Replacements in a minibinder for a putative Se/S carrier protein

The target was a putative Se/S carrier protein-like domain-containing protein from Fusobacteriaceae, possibly a single domain of it. All structures, and every verdict on whether binding rose, fell or held, were computed rather than measured.

Target sequence: MRSETFCLIAADSTHQIMKLEKLILENNIKVRIIPVPKEVTANCGLSIKFDVSDLKKIKSLIQNDNKKDDFDFCLYNVEKSRLKKQITKI

Starting design: QPPIKLEDVRELYRYLKERAKKRGDKKAVRELERIHRKMEKARDSQKKRRKYFNQLIRLMDRVFYNQ

In silico complex, binder last:
């Protein structure tokens, strides 16, 4: 049985999501904006999807930019298959 | 899913337009402006607001992510 695993960033606003995507892309890490999954409680309709292999780089990048604690965001690990979806907060 | 706020759709539009302009993609700019005009005509409809929000996301996927 096959599954897809990826990471997700949820934030409080579309502004925050767009700023984060810009920052990550400027650092040559591939990400994409997707609609936030129904299972994630979020205040805006956008999220950022990225490959699990980039988790450490992205955490480090976001931590340096968010030193002032200006952004409220959550990281999730997502595992999907035809029969189940599991989303775990990181 | 949370309701889509009108300002969220406008902000996504501006973000995508800025990206398209920076790379000189005039075709993408024209398509974004076309979607924006339709969205503003329908700005009071939550159903159409979500429709145009999704159109912007699909354009972003096609133009910026699938290269």

The 67-residue binder sat on the target through two helices and its N-terminal loop. In helix 1, Asp8, Glu11, Leu12, Tyr15 and Arg19 lined the target helix bearing Thr14, His15, Met18 and Glu21. In helix 3, Phe53, Ile57, Met60, Asp61 and Tyr65 covered the target's Arg32 to Pro35 strand and its Gly45 and Leu46. Gln1 and Pro2 reached the target's loops around Val36 and Cys44.

1. The first mutant, with valine in place of Pro3 and glutamate in place of Asp8, was favored by the calculation over the start. The longer acid traded a hydrogen bond with target Thr14 for one with the target's Gly45 backbone and reached its Cys44, while binder Glu11 left target His15 and Met18. Val3 made no steady contact. Both replacements entered the running best.

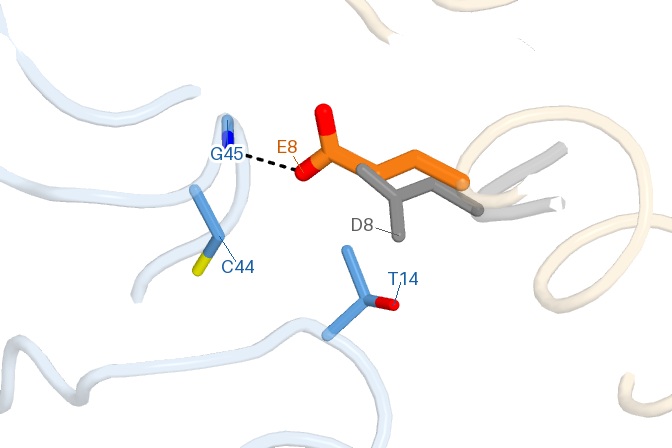
Glutamate in place of Asp8 beside target Thr14, Cys44 and Gly45, with the old side chain gray, the new one orange and target residues blue. In every panel, a dashed line is a polar contact in that particular model; the discussion ignores those that don't recur across predictions.

2. Valine in place of Ile4, isoleucine in place of Glu8 and lysine in place of Glu11 were strongly disfavored. Val3 and Val4 gained contacts with target Cys44, but these apparently could not repay the loss of the acids' hydrogen bonds to target Gly45 and Thr14.

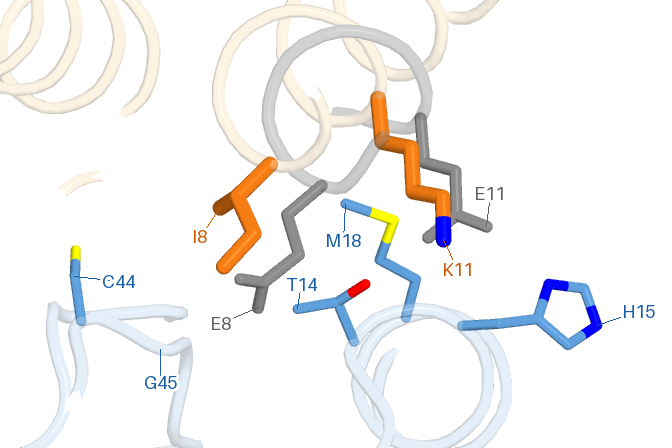
Isoleucine in place of Glu8 and lysine in place of Glu11, near target Thr14, Met18 and Gly45.

3. Lysine in place of Arg43 and glutamate in place of Gln46 left predicted binding about the same. Neither position engaged the target before or after, and the mutant was not kept.

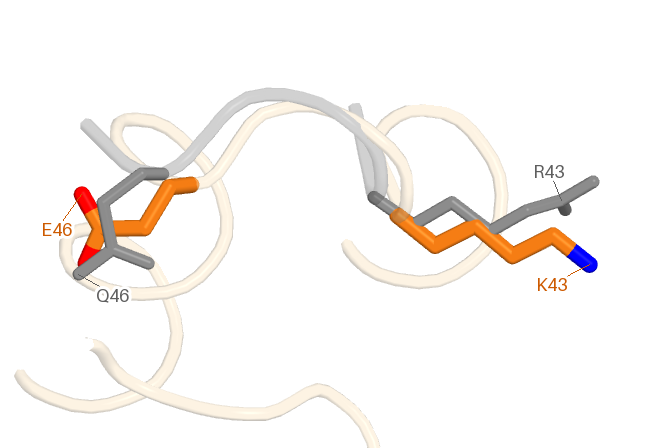
Lysine in place of Arg43 and glutamate in place of Gln46, with no target residue nearby.

4. Alanine in place of Pro2 with tyrosine in place of Gln67 was disfavored. The proline ring had rested on target Val36 and Cys44, whereas alanine only grazed target Ala42. That loss probably outweighed Tyr67's new contact with target Lys30.

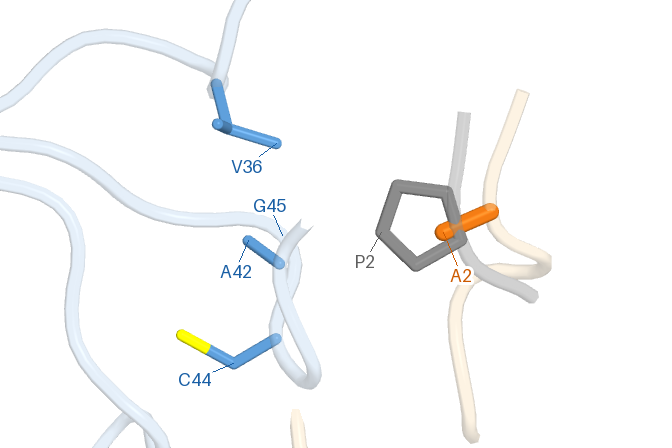
Alanine in place of Pro2, near target Val36, Ala42 and Cys44.

5. With histidine in place of Arg19 and glutamate in place of Tyr65, the mutant was strongly disfavored and could not be placed reliably. Arg19 had formed a salt bridge with target Glu21, and Tyr65 had hydrogen-bonded to it. A shorter, mostly neutral histidine and another acid would presumably suit that carboxylate poorly.

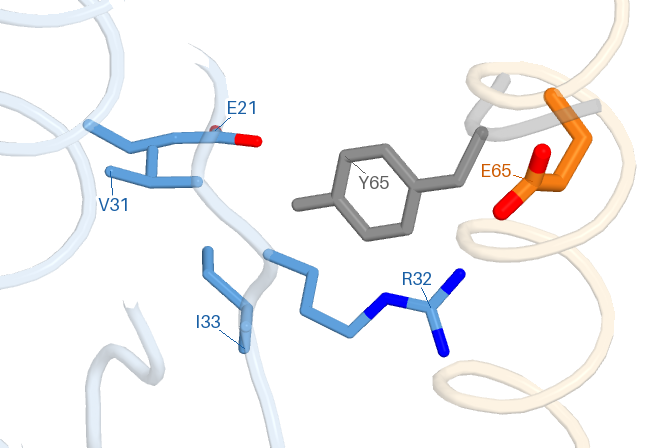
Glutamate in place of Tyr65, laid onto the earlier pose near target Glu21, Arg32 and Ile33.

6. Methionine in place of Glu8 and glutamate in place of Tyr15 were disfavored by the calculation. Contact with target Cys44 and Met18 survived, but hydrogen bonds to target Gly45 and Glu21 disappeared, as did binder Glu11's to target Thr14. Glu15 may also have repelled target Glu21.

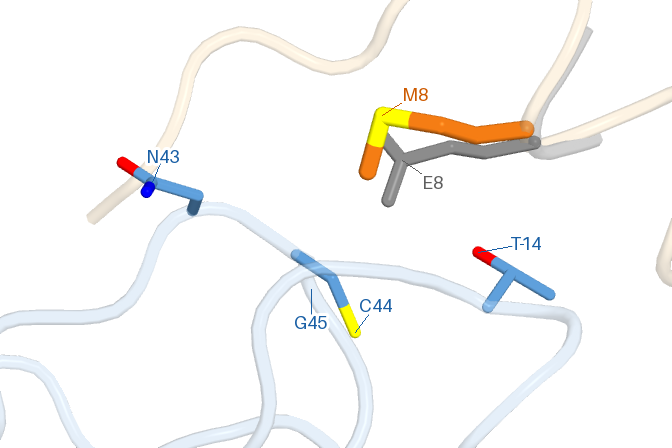
Methionine in place of Glu8, near target Thr14, Cys44 and Gly45.

7. Methionine in place of Glu8, now with glutamine in place of Glu11, was also disfavored. Gln11 preserved the bond to target Thr14, and Met8 lay across target Cys44, Gly45 and Leu46. Nonpolar contact seemed a poor substitute for the acid's hydrogen bond to the backbone there.

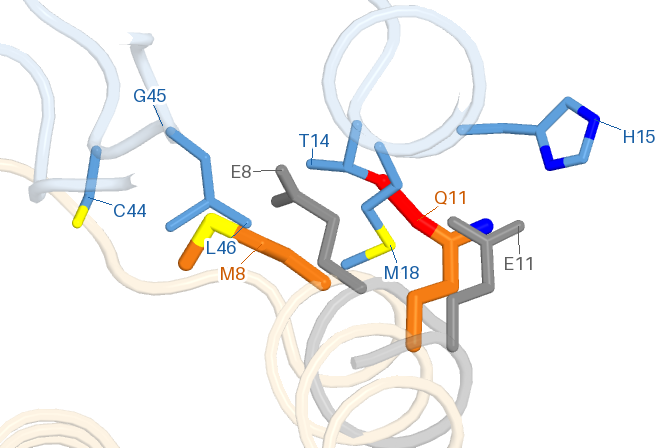
Methionine in place of Glu8 and glutamine in place of Glu11, near target Thr14, Cys44 and Leu46.

8. A mutant with aspartate in place of Glu8 and alanine in place of Val63 was disfavored. Asp8 touched target Thr14 but formed no hydrogen bond with the target, and binder Glu11 took over from Leu12 against target Met18. Position 63 had no steady contact, though an effect on the binder's fold was possible.

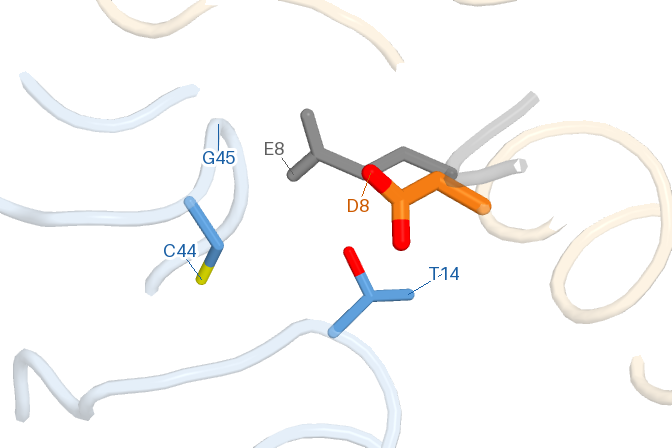
Aspartate in place of Glu8, near target Thr14, Cys44 and Gly45.

9. Asparagine in place of Glu8 and methionine in place of Glu11 were heavily disfavored. Met11 spread over target Thr14, His15 and Met18, but both acids' hydrogen bonds vanished. Asn8 hardly reached the target, and the binder's N-terminus lost contact with target Lys38 and Cys44.

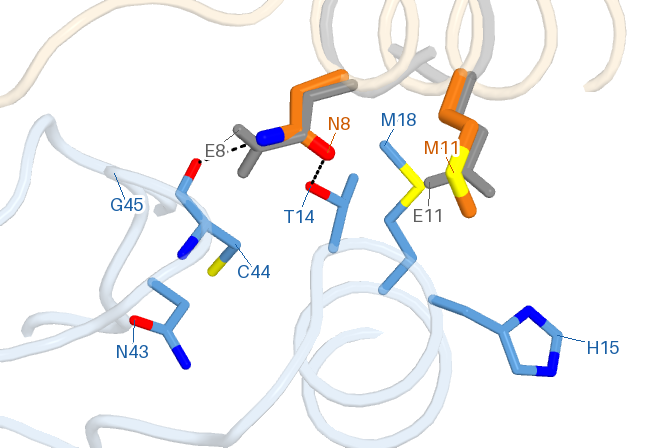
Asparagine in place of Glu8 and methionine in place of Glu11, near target Thr14, Met18 and Cys44.

10. Aspartate in place of Glu8, lysine in place of Arg43 and leucine in place of Asn54 were favored, and all joined the running best. Leu54 settled against target Pro35, which asparagine had only skimmed, and binder Ile57 gained target Ile34. Asp8 hydrogen-bonded to target Thr14, although binder Leu12 and Tyr15 lost some packing. Leucine against a nonpolar ring was the likeliest source of the gain, but it was never tested alone.

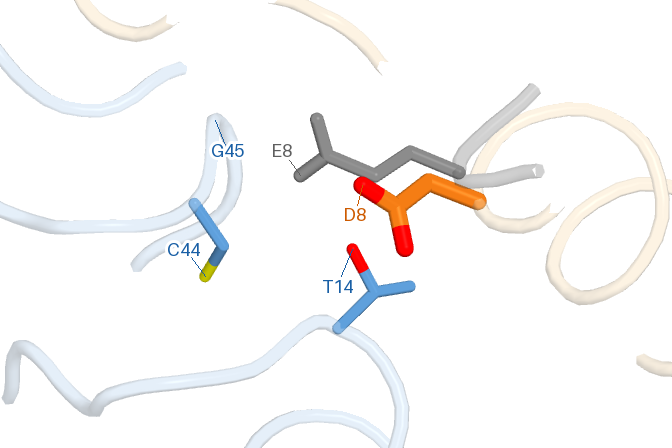
Aspartate in place of Glu8, beside target Thr14, Cys44 and Gly45.

11. Alanine in place of Gln1 with glutamine in place of Ile57 was strongly disfavored. Ile57 had covered target Ile34, Pro35 and Leu46; glutamine instead bonded to the target's Ile33 backbone, and the binder shifted. Ala1 scarcely met target Lys38. A polar amide probably fitted the hydrophobic patch badly.

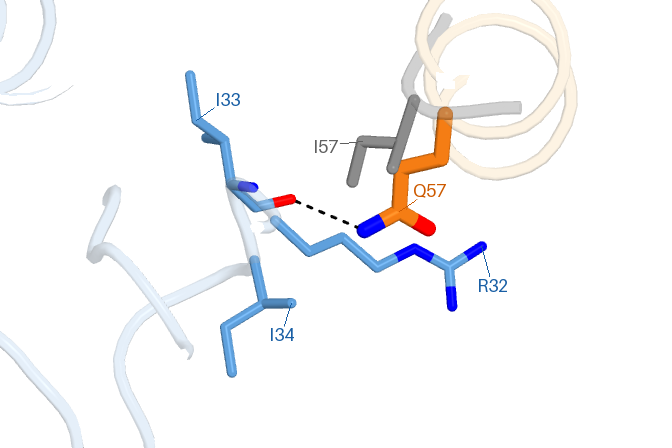
Glutamine in place of Ile57 near target Arg32, Ile33 and Ile34, with the old binder laid onto the new pose.

12. Given tyrosine in place of Pro2 and tryptophan in place of Arg19, the calculation disfavored the mutant by a wide margin. Tyr2 left target Val36 for the stretch from Asn43 to Gly45. Trp19 touched target Leu25 but lacked the salt bridge to target Glu21, and binder Lys22 approached the target's own Lys22, suggesting repulsion.

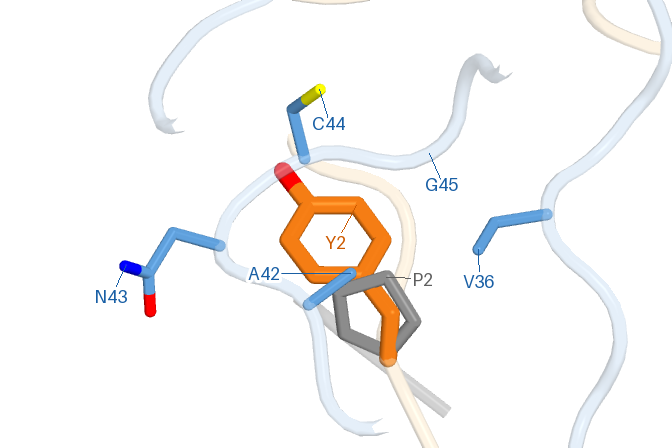
Tyrosine in place of Pro2, near target Val36, Asn43 and Cys44.

13. Valine in place of Tyr15 and phenylalanine in place of Tyr65 were strongly disfavored. Val15 still met target Met18, and Phe65 lay on target Arg32 and Ile33. Their hydrogen bonds to the target's Glu21 and Ile33 backbone were gone, however, suggesting that one or both tyrosine hydroxyls mattered.

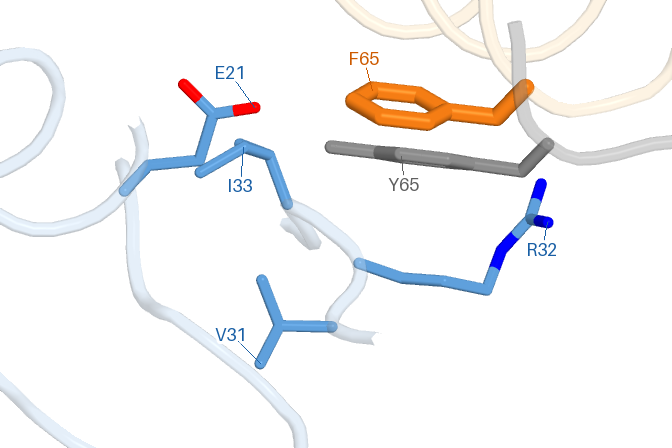
Phenylalanine in place of Tyr65, near target Glu21, Arg32 and Ile33.

14. Leucine in place of Asp8 with arginine in place of Tyr15 was heavily disfavored. Leu8 abandoned target Thr14 for Cys44 and Gly45, while Arg15, despite its charge, bonded to target His15 rather than Glu21. The binder shifted, pulling Pro2 and Leu54 off their partners and bringing the two chains' Lys22 residues close.

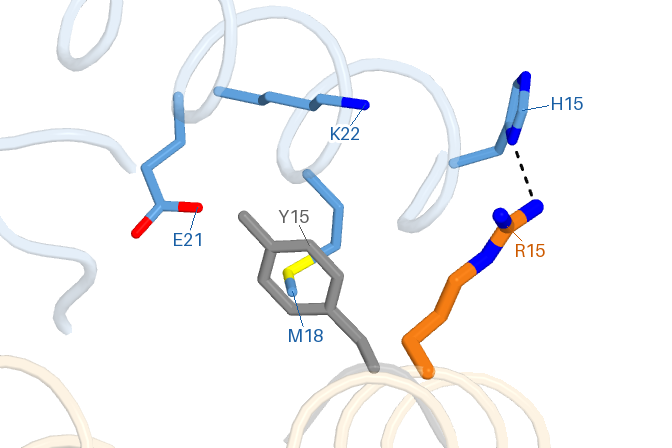
Arginine in place of Tyr15, near target His15, Met18 and Glu21.

15. Valine in place of Leu6 and glutamate in place of the binder's Lys21 were favored, and this mutant became the running best. Neither position steadily touched the target, so direct contacts did not explain the result. Binder Leu12 and Tyr15 regained packing against target Met18 and Glu21, perhaps through a small adjustment of helix 1.

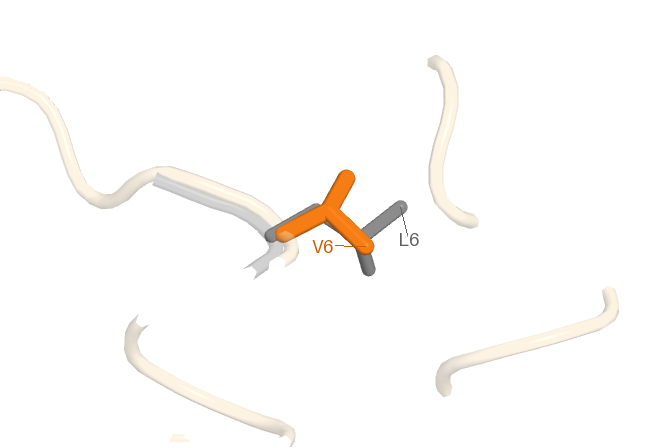
Valine in place of Leu6, with no target residue nearby.

16. Isoleucine in place of Pro2 and tryptophan in place of Tyr65 were strongly disfavored, and no dependable binding arrangement emerged. Tyr65 had linked target Glu21, Arg32 and Ile33. A bulkier ring without a hydroxyl may have failed there, though losing the proline could also have contributed.

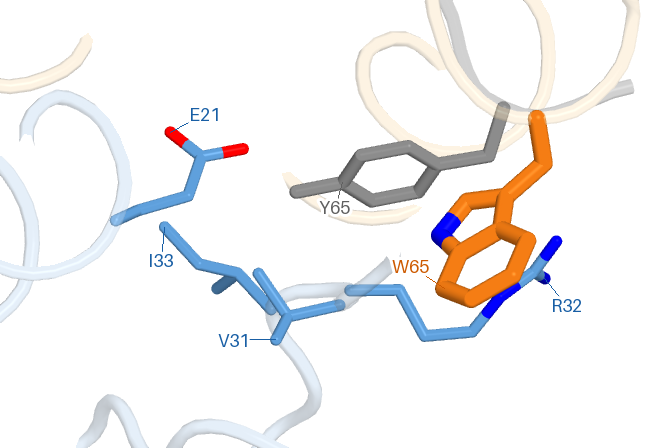
Tryptophan in place of Tyr65, laid onto the earlier pose near target Glu21, Arg32 and Ile33.

17. With leucine in place of Ile57 and tyrosine in place of Met60, the mutant was disfavored. Leu57 lost target Ile34. Tyr60 hydrogen-bonded to the target's Glu21 and Ile33 backbone, but binder Tyr65 lost its bond to that glutamate, so the two tyrosines appeared to compete.

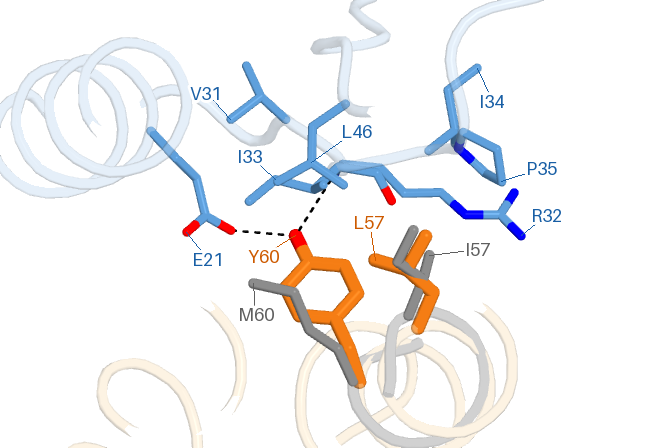
Leucine in place of Ile57 and tyrosine in place of Met60, near target Glu21, Ile33 and Pro35.

18. Aspartate in place of both Tyr65 and Asn66 was strongly disfavored. Asp66 formed a salt bridge with target Arg32, but Asp65 held none of the tyrosine's contacts, and binder Tyr15 lost part of its hold. The new ion pair was apparently insufficient compensation.

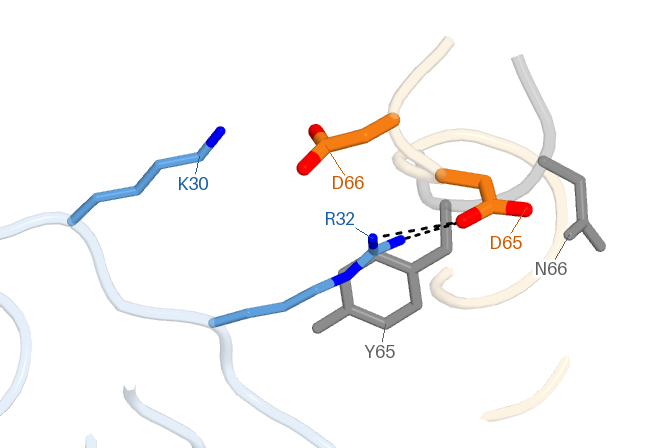
Aspartate in place of Tyr65 and Asn66 near target Lys30 and Arg32, with the old binder laid onto the new pose.

19. Histidine in place of Pro2, lysine in place of Ile4 and tryptophan in place of Tyr65 were heavily disfavored. In a shifted pose, Lys4 bonded to the target's Cys44 backbone and His2 merely brushed its Asn43. Trp65 leaned on target Arg32 without any of the tyrosine's hydrogen bonds, a likely part of the cost.

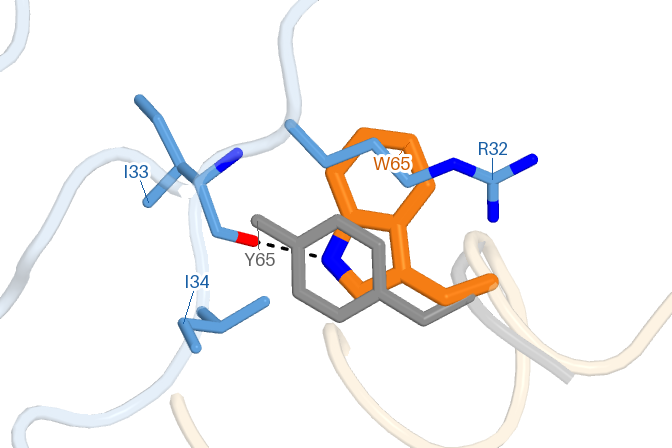
Tryptophan in place of Tyr65 near target Arg32, Ile33 and Ile34, with the old binder laid onto the new pose.

The best design overall was mutant 15, confidently modelled and strongly favored over the start. It carried Val3, Val6, Glu21, Lys43 and Leu54, with position 8 back at aspartate.

Final design: QPVIKVEDVRELYRYLKERAEKRGDKKAVRELERIHRKMEKAKDSQKKRRKYFLQLIRLMDRVFYNQ

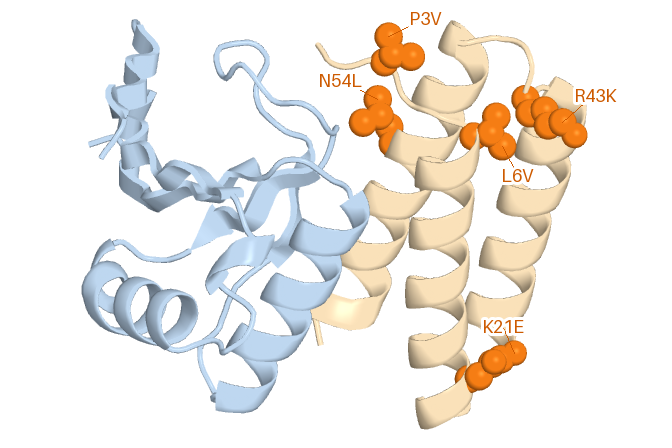
The final complex, with the target pale blue, the binder pale orange and side chains that differ from the start as orange spheres.

The predictions favored a hydrophobic binder face of Phe53, Leu54, Ile57 and Met60 over the target's Ile33 to Pro35 and Leu46, with binder Leu12 on target Met18. They favored Tyr15, Arg19 and Tyr65 as polar partners for target Glu21, with Tyr65 also bonded to the target's strand. An acid at position 8, bonded to target Thr14 or Gly45, and Pro2 against target Val36 and Cys44 were preferred too. Binder Asp61 paired with target Arg32 but, like Leu12 and Phe53, was never varied.

Because replacements came in groups, individual roles remained inferences. The calculation disfavored mutants that removed either tyrosine or Arg19, neutralized position 8, replaced Pro2 or Ile57, or added a tyrosine at position 60, even when they gained new contacts.